# An antibody Fv against a pyrin domain-containing protein

The target is a pyrin domain-containing protein from Characoidei.

Target sequence: MNIYSDYYTALEELNAEELKRFQWHLVQGVLDGKPPMAKVKVEGVSLDETVTQLMQFYDDKVAVNVTMTALRRMNQNQLARQLDQVLISGNGPPSSPSVTCNP

Starting Fv, numbered sequentially along each chain: VH: EVQLQQSGPELVKPGASVKMSCKASGYTFTNSYMHWVKQKPGQGLEWIGYIDPDNGRTKYNEKFKGKATLTSDKSSSTAYMELSSLTSEDSAVYYCARSSKEAYWGQGTLVTVSA VL: DIVMTQSPATLSVTPGDRVSLSCRASQSIRLLLHWYRQKSHESPRLLIKYATTLASGIPSRFSGSGSGSDFTLSINSVEPEDVGVYYCQNLYGPSYTFGSGTKLEIK

Predicted starting complex, target first:
């Protein structure tokens, strides 16, 4: 079970140039303490394959954080917000952001 | 090894509520969403929703809004589902399933709603 | 919601047969489909990820094909342990709907 489609829907708005930049960030590494993706896995591949490789390489929640961080570094802050909203648009309780993340 | 241990079977009356648990081990609980799935006896699978265990946010199948409530406790690495206003249509096995690159399912919790 | 239609509902076979199970989505879901097998009194087990990728620990007699709206699970030589119900699952969303299942039986 995973959340692949919520990802794909959010990232469909990237054009070819933006996809290449996104892939570049994945190779450089976006989260401290998490390995970057291998260049051979993501360079020059379609959006479908990029998302598939992401979800195979990281656990899904880590993949979300990597994706949102990469999008923000690209100044794609609107897409980062769209991804966050798609993944959290349910009926659950309000989140508490006070928890410090440590790798 | 990844393990999802679900709470035992429940026999409940119509109109009551039930809360079941899914205890995770063998991975970092907050790194994966937790999904819940319903299977009525002799029938197929229905996706209920998922929870982000890091912040408690959820996404529900519209059919289960108002019926199911998903929560989690990261200090005990346990996800919960509560079903309210039970009817015979709620009699099913309920599975928790880790959302990850490797799919892991709990053993299921049988809920039987009987007058 | 995306409707996942599986056929046939029941498939009775002899050990050693090659079989194909069909799953059709009501709209394109690209490659966003998983296949599961559920044996009697067990939880579902993932067989195929993303339409074509064999899951860890699954025998190579299983394979998946298709994209868009038409998908096939193949078993190239059925074994008695393969008895169970096979489900496809839509990963495109917004609800991650399952097909109704194909029951595989041994004659």
């Amino acid at each position: 079970m995973n959340i692949y489609s919520d990802y794909y829907t959010a990232l469909e708005e990237l054009n070819a140039e933006e996809l290449k930049r996104f892939q570049w960030h994945l190779v450089q590494g976006v989260l401290d303490g998490k390995p970057p993706m291998a260049k051979v896995k993501v360079e020059g591949v379609s959006l479908d394959e990029t998302v598939t490789q992401l979800m195979q390489f990281y656990d899904d929640k880590v993949a979300v954080n990597v994706t949102m961080t990469a999008l923000r570094r690209m100044n794609q802050n609107q897409l980062a917000r769209q991804l966050d909203q798609v993944l959290i648009s349910g009926n659950g309780p309000p989140s508490s952001p006070s928890v410090t993340c440590n790798p | 090894e990844v393990q999802l241990q679900q709470s035992g079977p429940e026999l409940v009356k119509p109109g009551a509520s039930v809360k079941m648990s899914c205890k995770a081990s063998g991975y970092t609980f907050t790194n994966s969403y937790m999904h819940w799935v319903k299977q009525k006896p002799g029938q197929g699978l229905e996706w209920i929703g998922y929870i982000d265990p890091d912040n408690g946010r959820t996404k529900y199948n519209e059919k289960f809004k108002g019926k199911a409530t998903l929560t989690s406790d990261k200090s005990s690495s346990t996800a919960y589902m509560e079903l309210s206003s039970l009817t015979s249509e709620d009699s099913a096995v309920y599975y928790c399933a880790r959302s990850s690159k490797e799919a892991y399912w709990g053993q299921g919790t049988l809920v039987t709603v009987s007058a | 919601d995306i409707v996942m239609t599986q056929s046939p509902a029941t498939l009775s076979v002899t050990p050693g047969d090659r079989v194909s199970l069909s799953c059709r989505a009501s709209q394109s879901i690209r490659l966003l489909l998983h296949w599961y097998r559920q044996k009697s009194h067990e939880s579902p087990r993932l067989l195929i990820k993303y339409a074509t990728t064999l899951a860890s620990g699954i025998p190579s007699r299983f394979s998946g094909s298709g994209s868009g709206s038409d998908f096939t699970l193949s078993i190239n030589s059925v074994e008695p342990e393969d008895v169970g119900v096979y489900y496809c699952q839509n990963l495109y969303g917004p609800s991650y709907t399952f097909g109704s299942g194909t029951k595989l039986e041994i004659k």

Every structure and every effect on binding reported here comes from computation rather than experiment.

## The contacts around target Tyr4 and Lys61

For the light-chain Y50E/L91T mutant, predicted affinity holds steady. Light-chain Tyr50, in CDR-L2, hydrogen-bonds to target Asn2 and lies against Tyr4, Thr52 and Gln56. Glutamate gives up Asn2 and Gln56 but adds a hydrogen bond to Tyr4. In CDR-L3, the threonine touches target Asn2, while the backbone bonds to target Ser5 disappear. Gains may offset losses, and the starting sequence remains the working design.

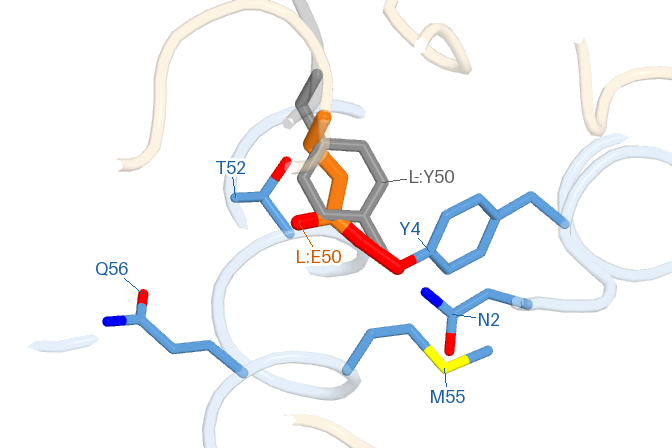
Light-chain Y50E beside target Asn2, Tyr4, Thr52 and Gln56, with the old side chain gray, the new one orange and target residues blue. In every panel, a dashed line is a polar contact in that particular model; the text follows the consensus of the predictions, so the two can differ.

With heavy-chain Y33Q and light-chain L32D, modelled affinity falls sharply. Heavy-chain Tyr33, in CDR-H1, rests on target Ile3, Asp60 and Lys61, and light-chain Leu32, in CDR-L1, rests on target Tyr4. The mutant cannot be placed reliably on the target. Polar replacements probably cover these surfaces poorly, though either edit could be responsible.

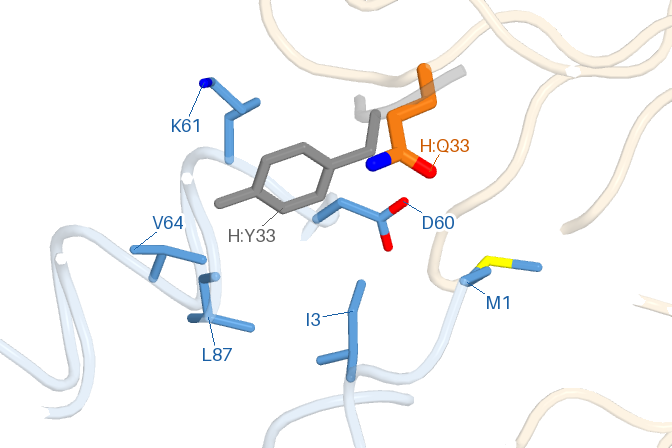
Heavy-chain Y33Q near target Ile3, Asp60 and Lys61.

In the heavy-chain N55S mutant, the predicted interaction is preserved. Neither asparagine nor serine at this CDR-H2 position engages the target consistently, so little seems to be at stake. The edit is not kept.

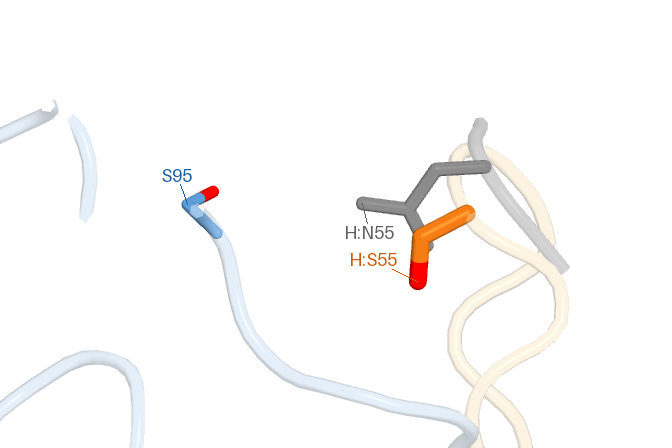
Heavy-chain N55S near target Ser95.

In computed binding, heavy-chain Y33N/D52T is a large step backward from the working design. The tyrosine ring is removed again, along with the salt bridge from CDR-H2 Asp52 to target Lys61, and no dependable binding geometry emerges. Lys61 thus loses a nonpolar neighbour for its stalk and a countercharge for its tip, which may together explain the drop.

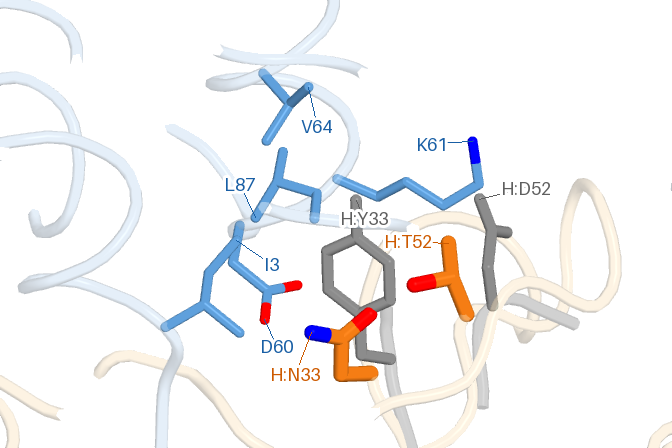
Heavy-chain Y33N/D52T laid onto the earlier design's pose, near target Ile3, Asp60 and Lys61.

## CDR-H3 and the light-chain loops

The predicted affinity conferred by heavy-chain K101G with light-chain S95P exceeds that of the working design. Heavy-chain Lys101, in CDR-H3, touches target Gln56 and hydrogen-bonds to the Phe57 backbone. Glycine makes no lasting contact, nor does either residue at light-chain position 95 in CDR-L3. However, heavy-chain Asn31 and Ser100 now meet target Asp59, and Ser100 bonds to the Asp60 backbone, while heavy-chain Tyr50 and Lys59 lose their bonds to target Asp6. The benefit may come from CDR-H3 settling differently. Both edits enter the working design.

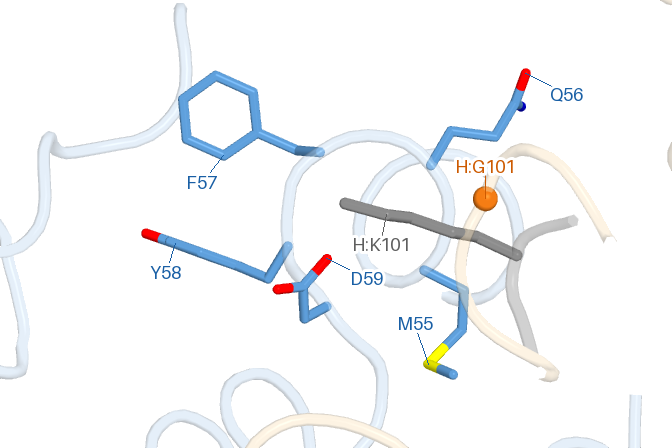
Heavy-chain K101G beside target Gln56, Phe57 and Asp59.

For light-chain I29V, computed affinity is essentially unchanged. This CDR-L1 position has no persistent target contact before or after losing a methyl group, and the working design keeps isoleucine.

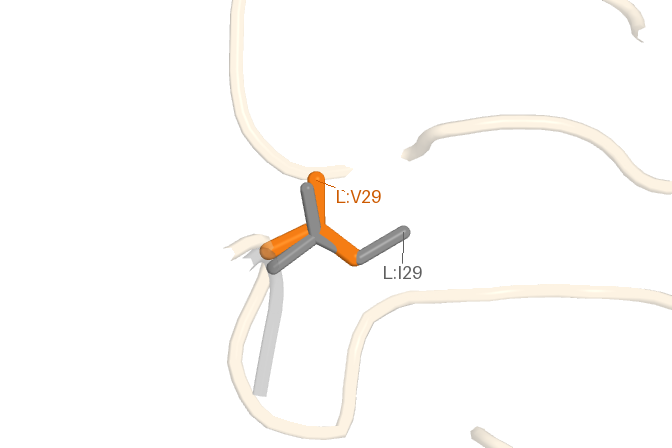
Light-chain I29V, with no target residue close enough to be drawn.

When heavy-chain T30Y and light-chain L32N modify the binder, its expected affinity falls. Heavy-chain position 30, in CDR-H1, only grazes target Lys61 with either side chain. Light-chain Leu32 by now spans target Tyr4 and Tyr8, whereas asparagine reaches only Tyr4, and the recently gained contacts with target Asp59 and the Asp60 backbone vanish. A small amide plausibly suits the aromatic patch less well than leucine. The pair is set aside.

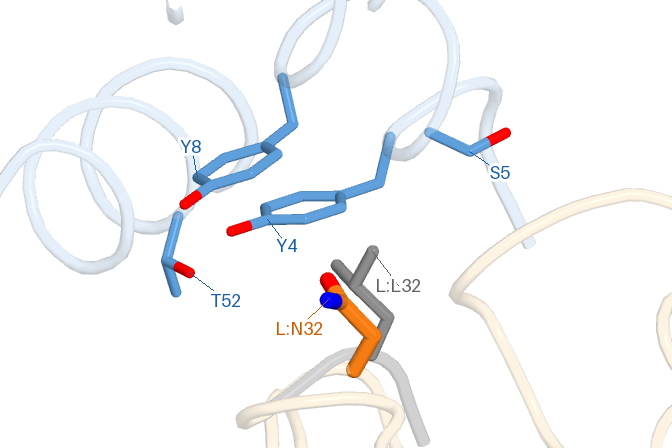
Light-chain L32N near target Tyr4, Ser5 and Tyr8.

In the heavy-chain Y50F/G101F mutant, the modelled interaction is maintained. Heavy-chain Tyr50, in CDR-H2, only brushes target Asp6 and Leu87, and without its hydroxyl the ring lies against Met1 and Ile3. Heavy-chain Phe101 meets target Gln56, but neighbouring Ser100 lets go of Asp59 and Asp60. New packing appears to balance lost hydrogen bonds, and neither edit is retained.

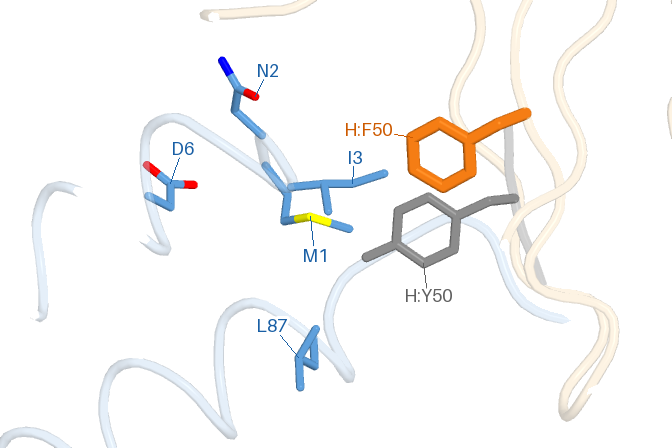
Heavy-chain Y50F near target Met1, Ile3, Asp6 and Leu87.

In predicted binding, light-chain I29V/P95S is an improvement over the working design. Neither position holds the target directly, before or after, but the binder shifts and heavy-chain Lys59 comes to rest on target Met1. Since I29V alone makes no clear difference, restoring serine probably matters, perhaps by freeing the CDR-L3 backbone. The working design now differs from the start by heavy-chain K101G and light-chain I29V.

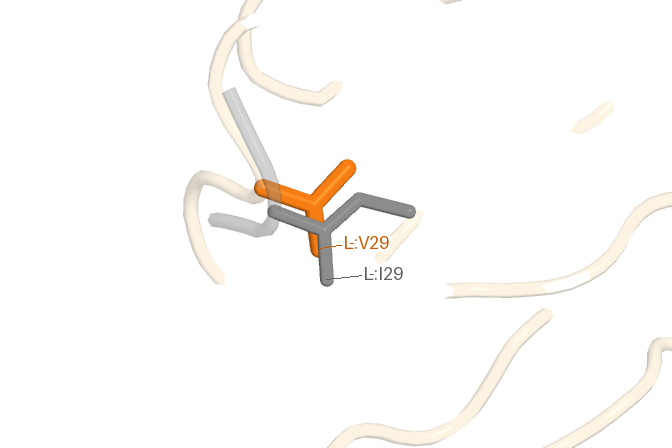
Light-chain I29V, shown without target residues because none lies close enough.

The computed affinity conferred by heavy-chain S99T with light-chain G93R about equals that of the working design. Heavy-chain Ser99, in CDR-H3, hydrogen-bonds to target Asp60, which threonine merely skims. As the binder shifts, light-chain position 93 in CDR-L3 goes from a glancing contact with target Asn2 to a hydrogen bond made through its own backbone. The exchange looks even, and the pair is not adopted.

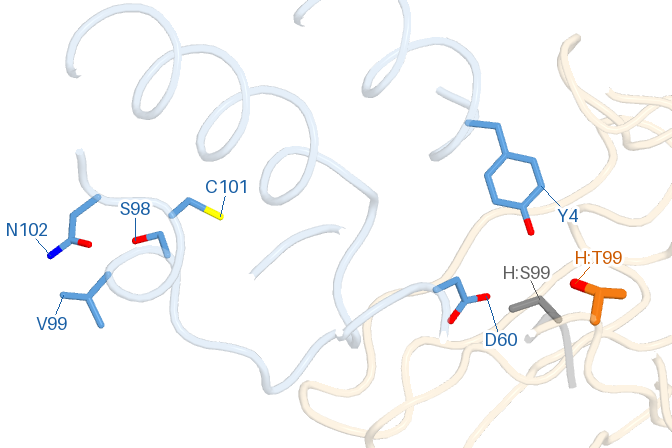
Heavy-chain S99T near target Tyr4 and Asp60.

For light-chain P94D, predicted affinity stays level. The backbone of this CDR-L3 proline bonds to target Asn2, while aspartate bonds to the Met1 backbone. In the shifted complex, heavy-chain Arg57 gains target Gly90 and Asn91, but heavy-chain Lys59 leaves Met1 and light-chain Tyr96 loses its bond to Asn2. The target's N-terminus seems to accept several arrangements, and proline stays.

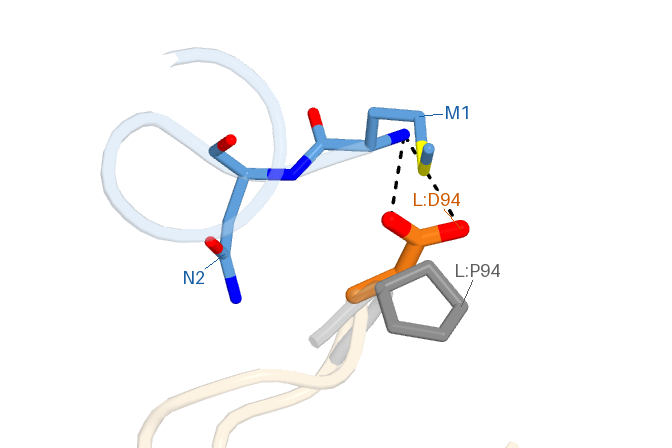
Light-chain P94D beside target Met1 and Asn2.

## The acidic patches facing CDR-L1 and CDR-H3

With light-chain R30E/L32M, expected affinity drops steeply. Light-chain Arg30, in CDR-L1, lies on target Tyr8 and forms salt bridges with Glu12 and Asp48, while Leu32 beside it covers target Tyr4 and Tyr8. The mutant has no trustworthy modelled placement. Repulsion between the new glutamate and the target's carboxylates is the likely cause, although methionine may contribute.

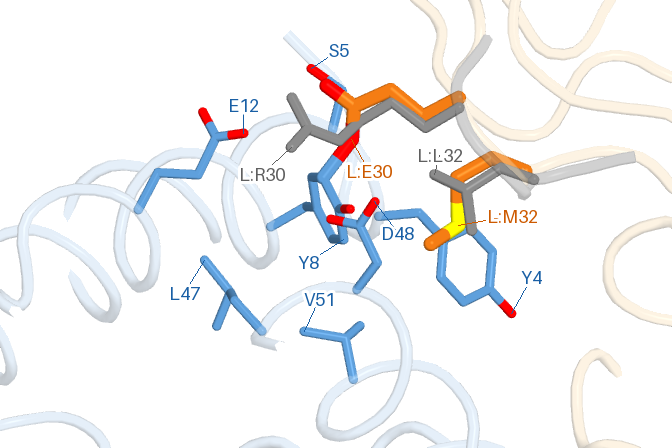
Light-chain R30E/L32M near target Tyr4, Tyr8, Glu12 and Asp48.

In the heavy-chain S99F mutant, the predicted interaction is strengthened. Phenylalanine gives up the serine's hydrogen bond to target Asp60 and only grazes Tyr4, so its own contacts do not explain the gain. The binder shifts, and light-chain Arg30 now lies against target Asp48 as well as pairing with its charge. The ring may act indirectly, by shaping CDR-H3. S99F joins the working design.

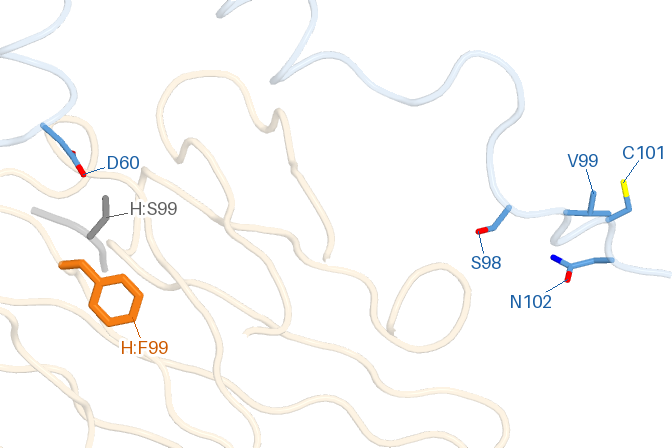
Heavy-chain S99F near target Asp60, Ser98 and Val99.

In modelled binding, heavy-chain G101F with light-chain R30G falls far behind the working design. Heavy-chain Gly101 only skims target Met55 and Gln56, whereas phenylalanine lies against Gln56, Phe57 and Tyr58. Light-chain Gly30, however, keeps none of the arginine's contacts with target Tyr8, Glu12 and Asp48, and light-chain Leu31 also leaves Asp48. Because G101F is tolerated in an earlier mutant, the missing arginine is the stronger suspect.

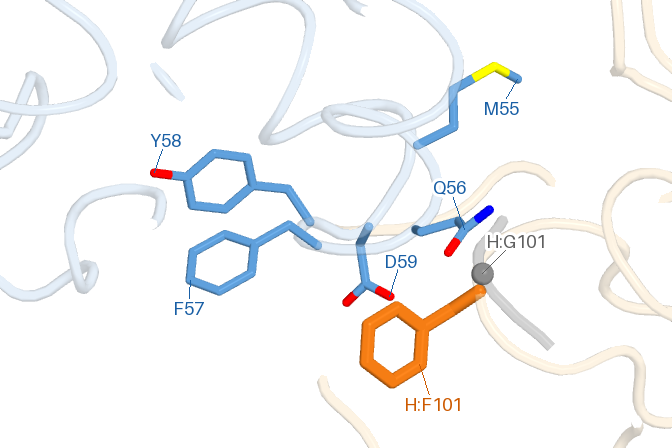
Heavy-chain G101F beside target Gln56, Phe57 and Tyr58.

The predicted affinity conferred by heavy-chain P53L with light-chain L32Y trails that of the working design. Heavy-chain position 53, in CDR-H2, stays off the target with either residue. Light-chain Tyr32 keeps target Tyr4, reaches Val51 and Thr52 and hydrogen-bonds to Asp48, but loses Tyr8, and light-chain Arg30 loses its salt bridge to target Glu12. The larger ring may disturb the arginine, or removing proline may alter CDR-H2. Neither edit is kept.

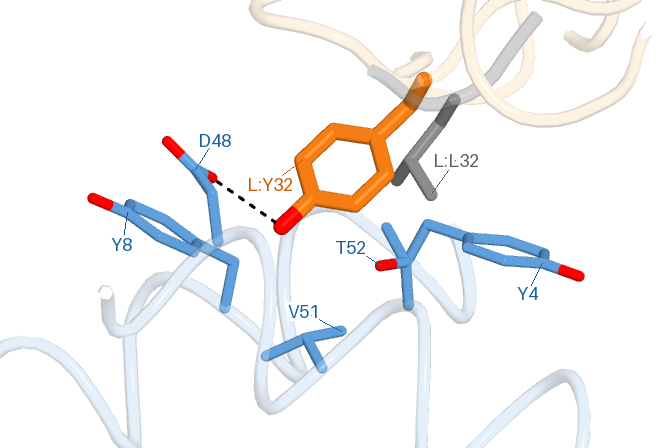
Light-chain L32Y among target Tyr4, Tyr8, Asp48, Val51 and Thr52.

## The heavy chain around target Asp60

For heavy-chain R57K/F99G, computed affinity declines. In CDR-H2, lysine rests on target Ile88 as arginine does. Heavy-chain Gly99 gives up the light touch on target Tyr4 and bonds to Asp60, backbone to backbone, yet heavy-chain Ser32 and Ser100 lose their hold on Asp60. This fits a shaping role for the phenylalanine, though R57K is not tested separately. The working design stands.

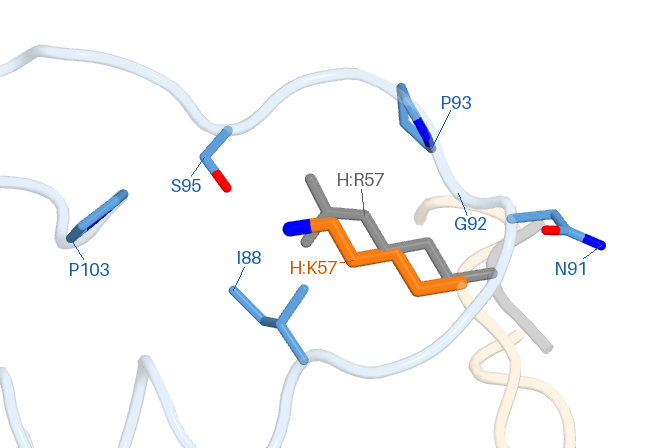
Heavy-chain R57K near target Ile88, Asn91 and Ser95.

When heavy-chain G101K restores the original lysine, predicted affinity holds steady. Where glycine only brushes target Met55 and Gln56, lysine makes a backbone hydrogen bond with Met55 and lies along Phe57, Tyr58 and Asp59. Light-chain Tyr92 meanwhile loses its bond to target Asn2. Any advantage of glycine therefore seems to depend on the surrounding sequence, but it stays in the working design.

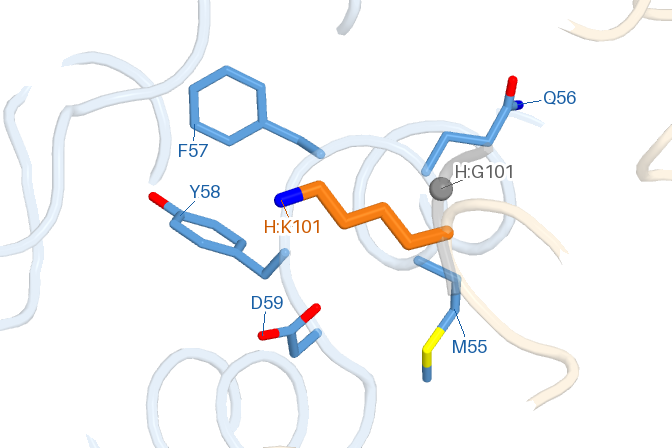
Heavy-chain G101K beside target Met55, Phe57, Tyr58 and Asp59.

In the heavy-chain F99L/S100P mutant, the modelled interaction is weakened. Leucine loses the ring's faint contact with target Tyr4, while proline keeps the serine's contact with Asp60 and adds Tyr4. Heavy-chain Ser32 and Thr58 lose their hydrogen bonds to target Asp60 and Asn91, respectively. A smaller side chain or a stiffer backbone could each reshape CDR-H3, and the pair is not retained.

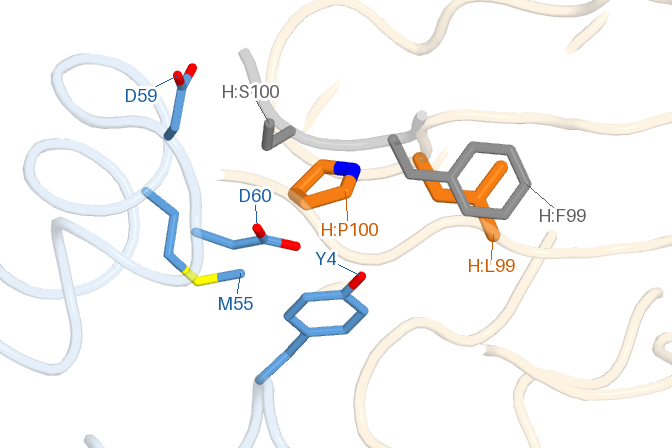
Heavy-chain F99L/S100P near target Tyr4, Met55, Asp59 and Asp60.

## The complete interface

The best design carries heavy-chain S99F/K101G and light-chain I29V. It is predicted to bind far better than the starting Fv, with moderate confidence in the modelled interface.

Final sequence: VH: EVQLQQSGPELVKPGASVKMSCKASGYTFTNSYMHWVKQKPGQGLEWIGYIDPDNGRTKYNEKFKGKATLTSDKSSSTAYMELSSLTSEDSAVYYCARFSGEAYWGQGTLVTVSA VL: DIVMTQSPATLSVTPGDRVSLSCRASQSVRLLLHWYRQKSHESPRLLIKYATTLASGIPSRFSGSGSGSDFTLSINSVEPEDVGVYYCQNLYGPSYTFGSGTKLEIK

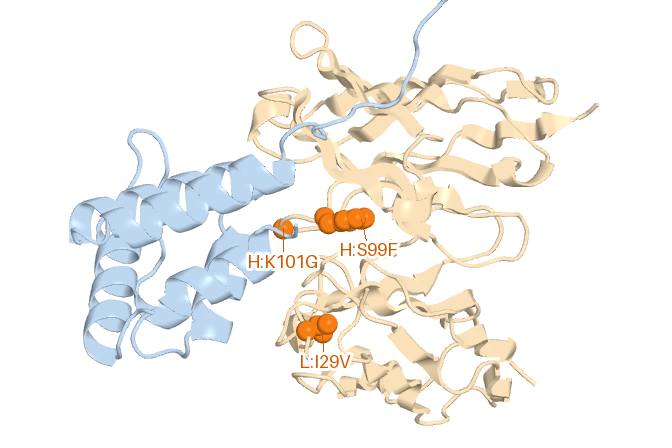
The whole final complex, with the target pale blue, the binder pale orange and side chains that differ from the start as orange spheres.

On the light chain, the predictions favor arginine at position 30, facing target Glu12 and Asp48, and a compact hydrophobic leucine at position 32, against target Tyr4 and Tyr8. On the heavy chain, they favor aromatic Tyr33 over target Ile3, Asp60 and Lys61, with acidic Asp52 and Asp54 around Lys61. Heavy-chain Arg98 also pairs with target Asp59, though it is never varied.

In CDR-H3, phenylalanine is preferred at position 99, apparently for indirect reasons, while position 101 accepts quite different side chains. Heavy-chain position 55 and light-chain position 94 tolerate the substitutions tried, and serine seems preferable to proline at light-chain position 95.

The predictions argue against removing or reversing the charge of light-chain Arg30, replacing light-chain Leu32, or exchanging heavy-chain Tyr33 for a smaller polar residue, although each warning rests on paired edits. Extra contacts elsewhere do not appear to make up for disturbing these anchors.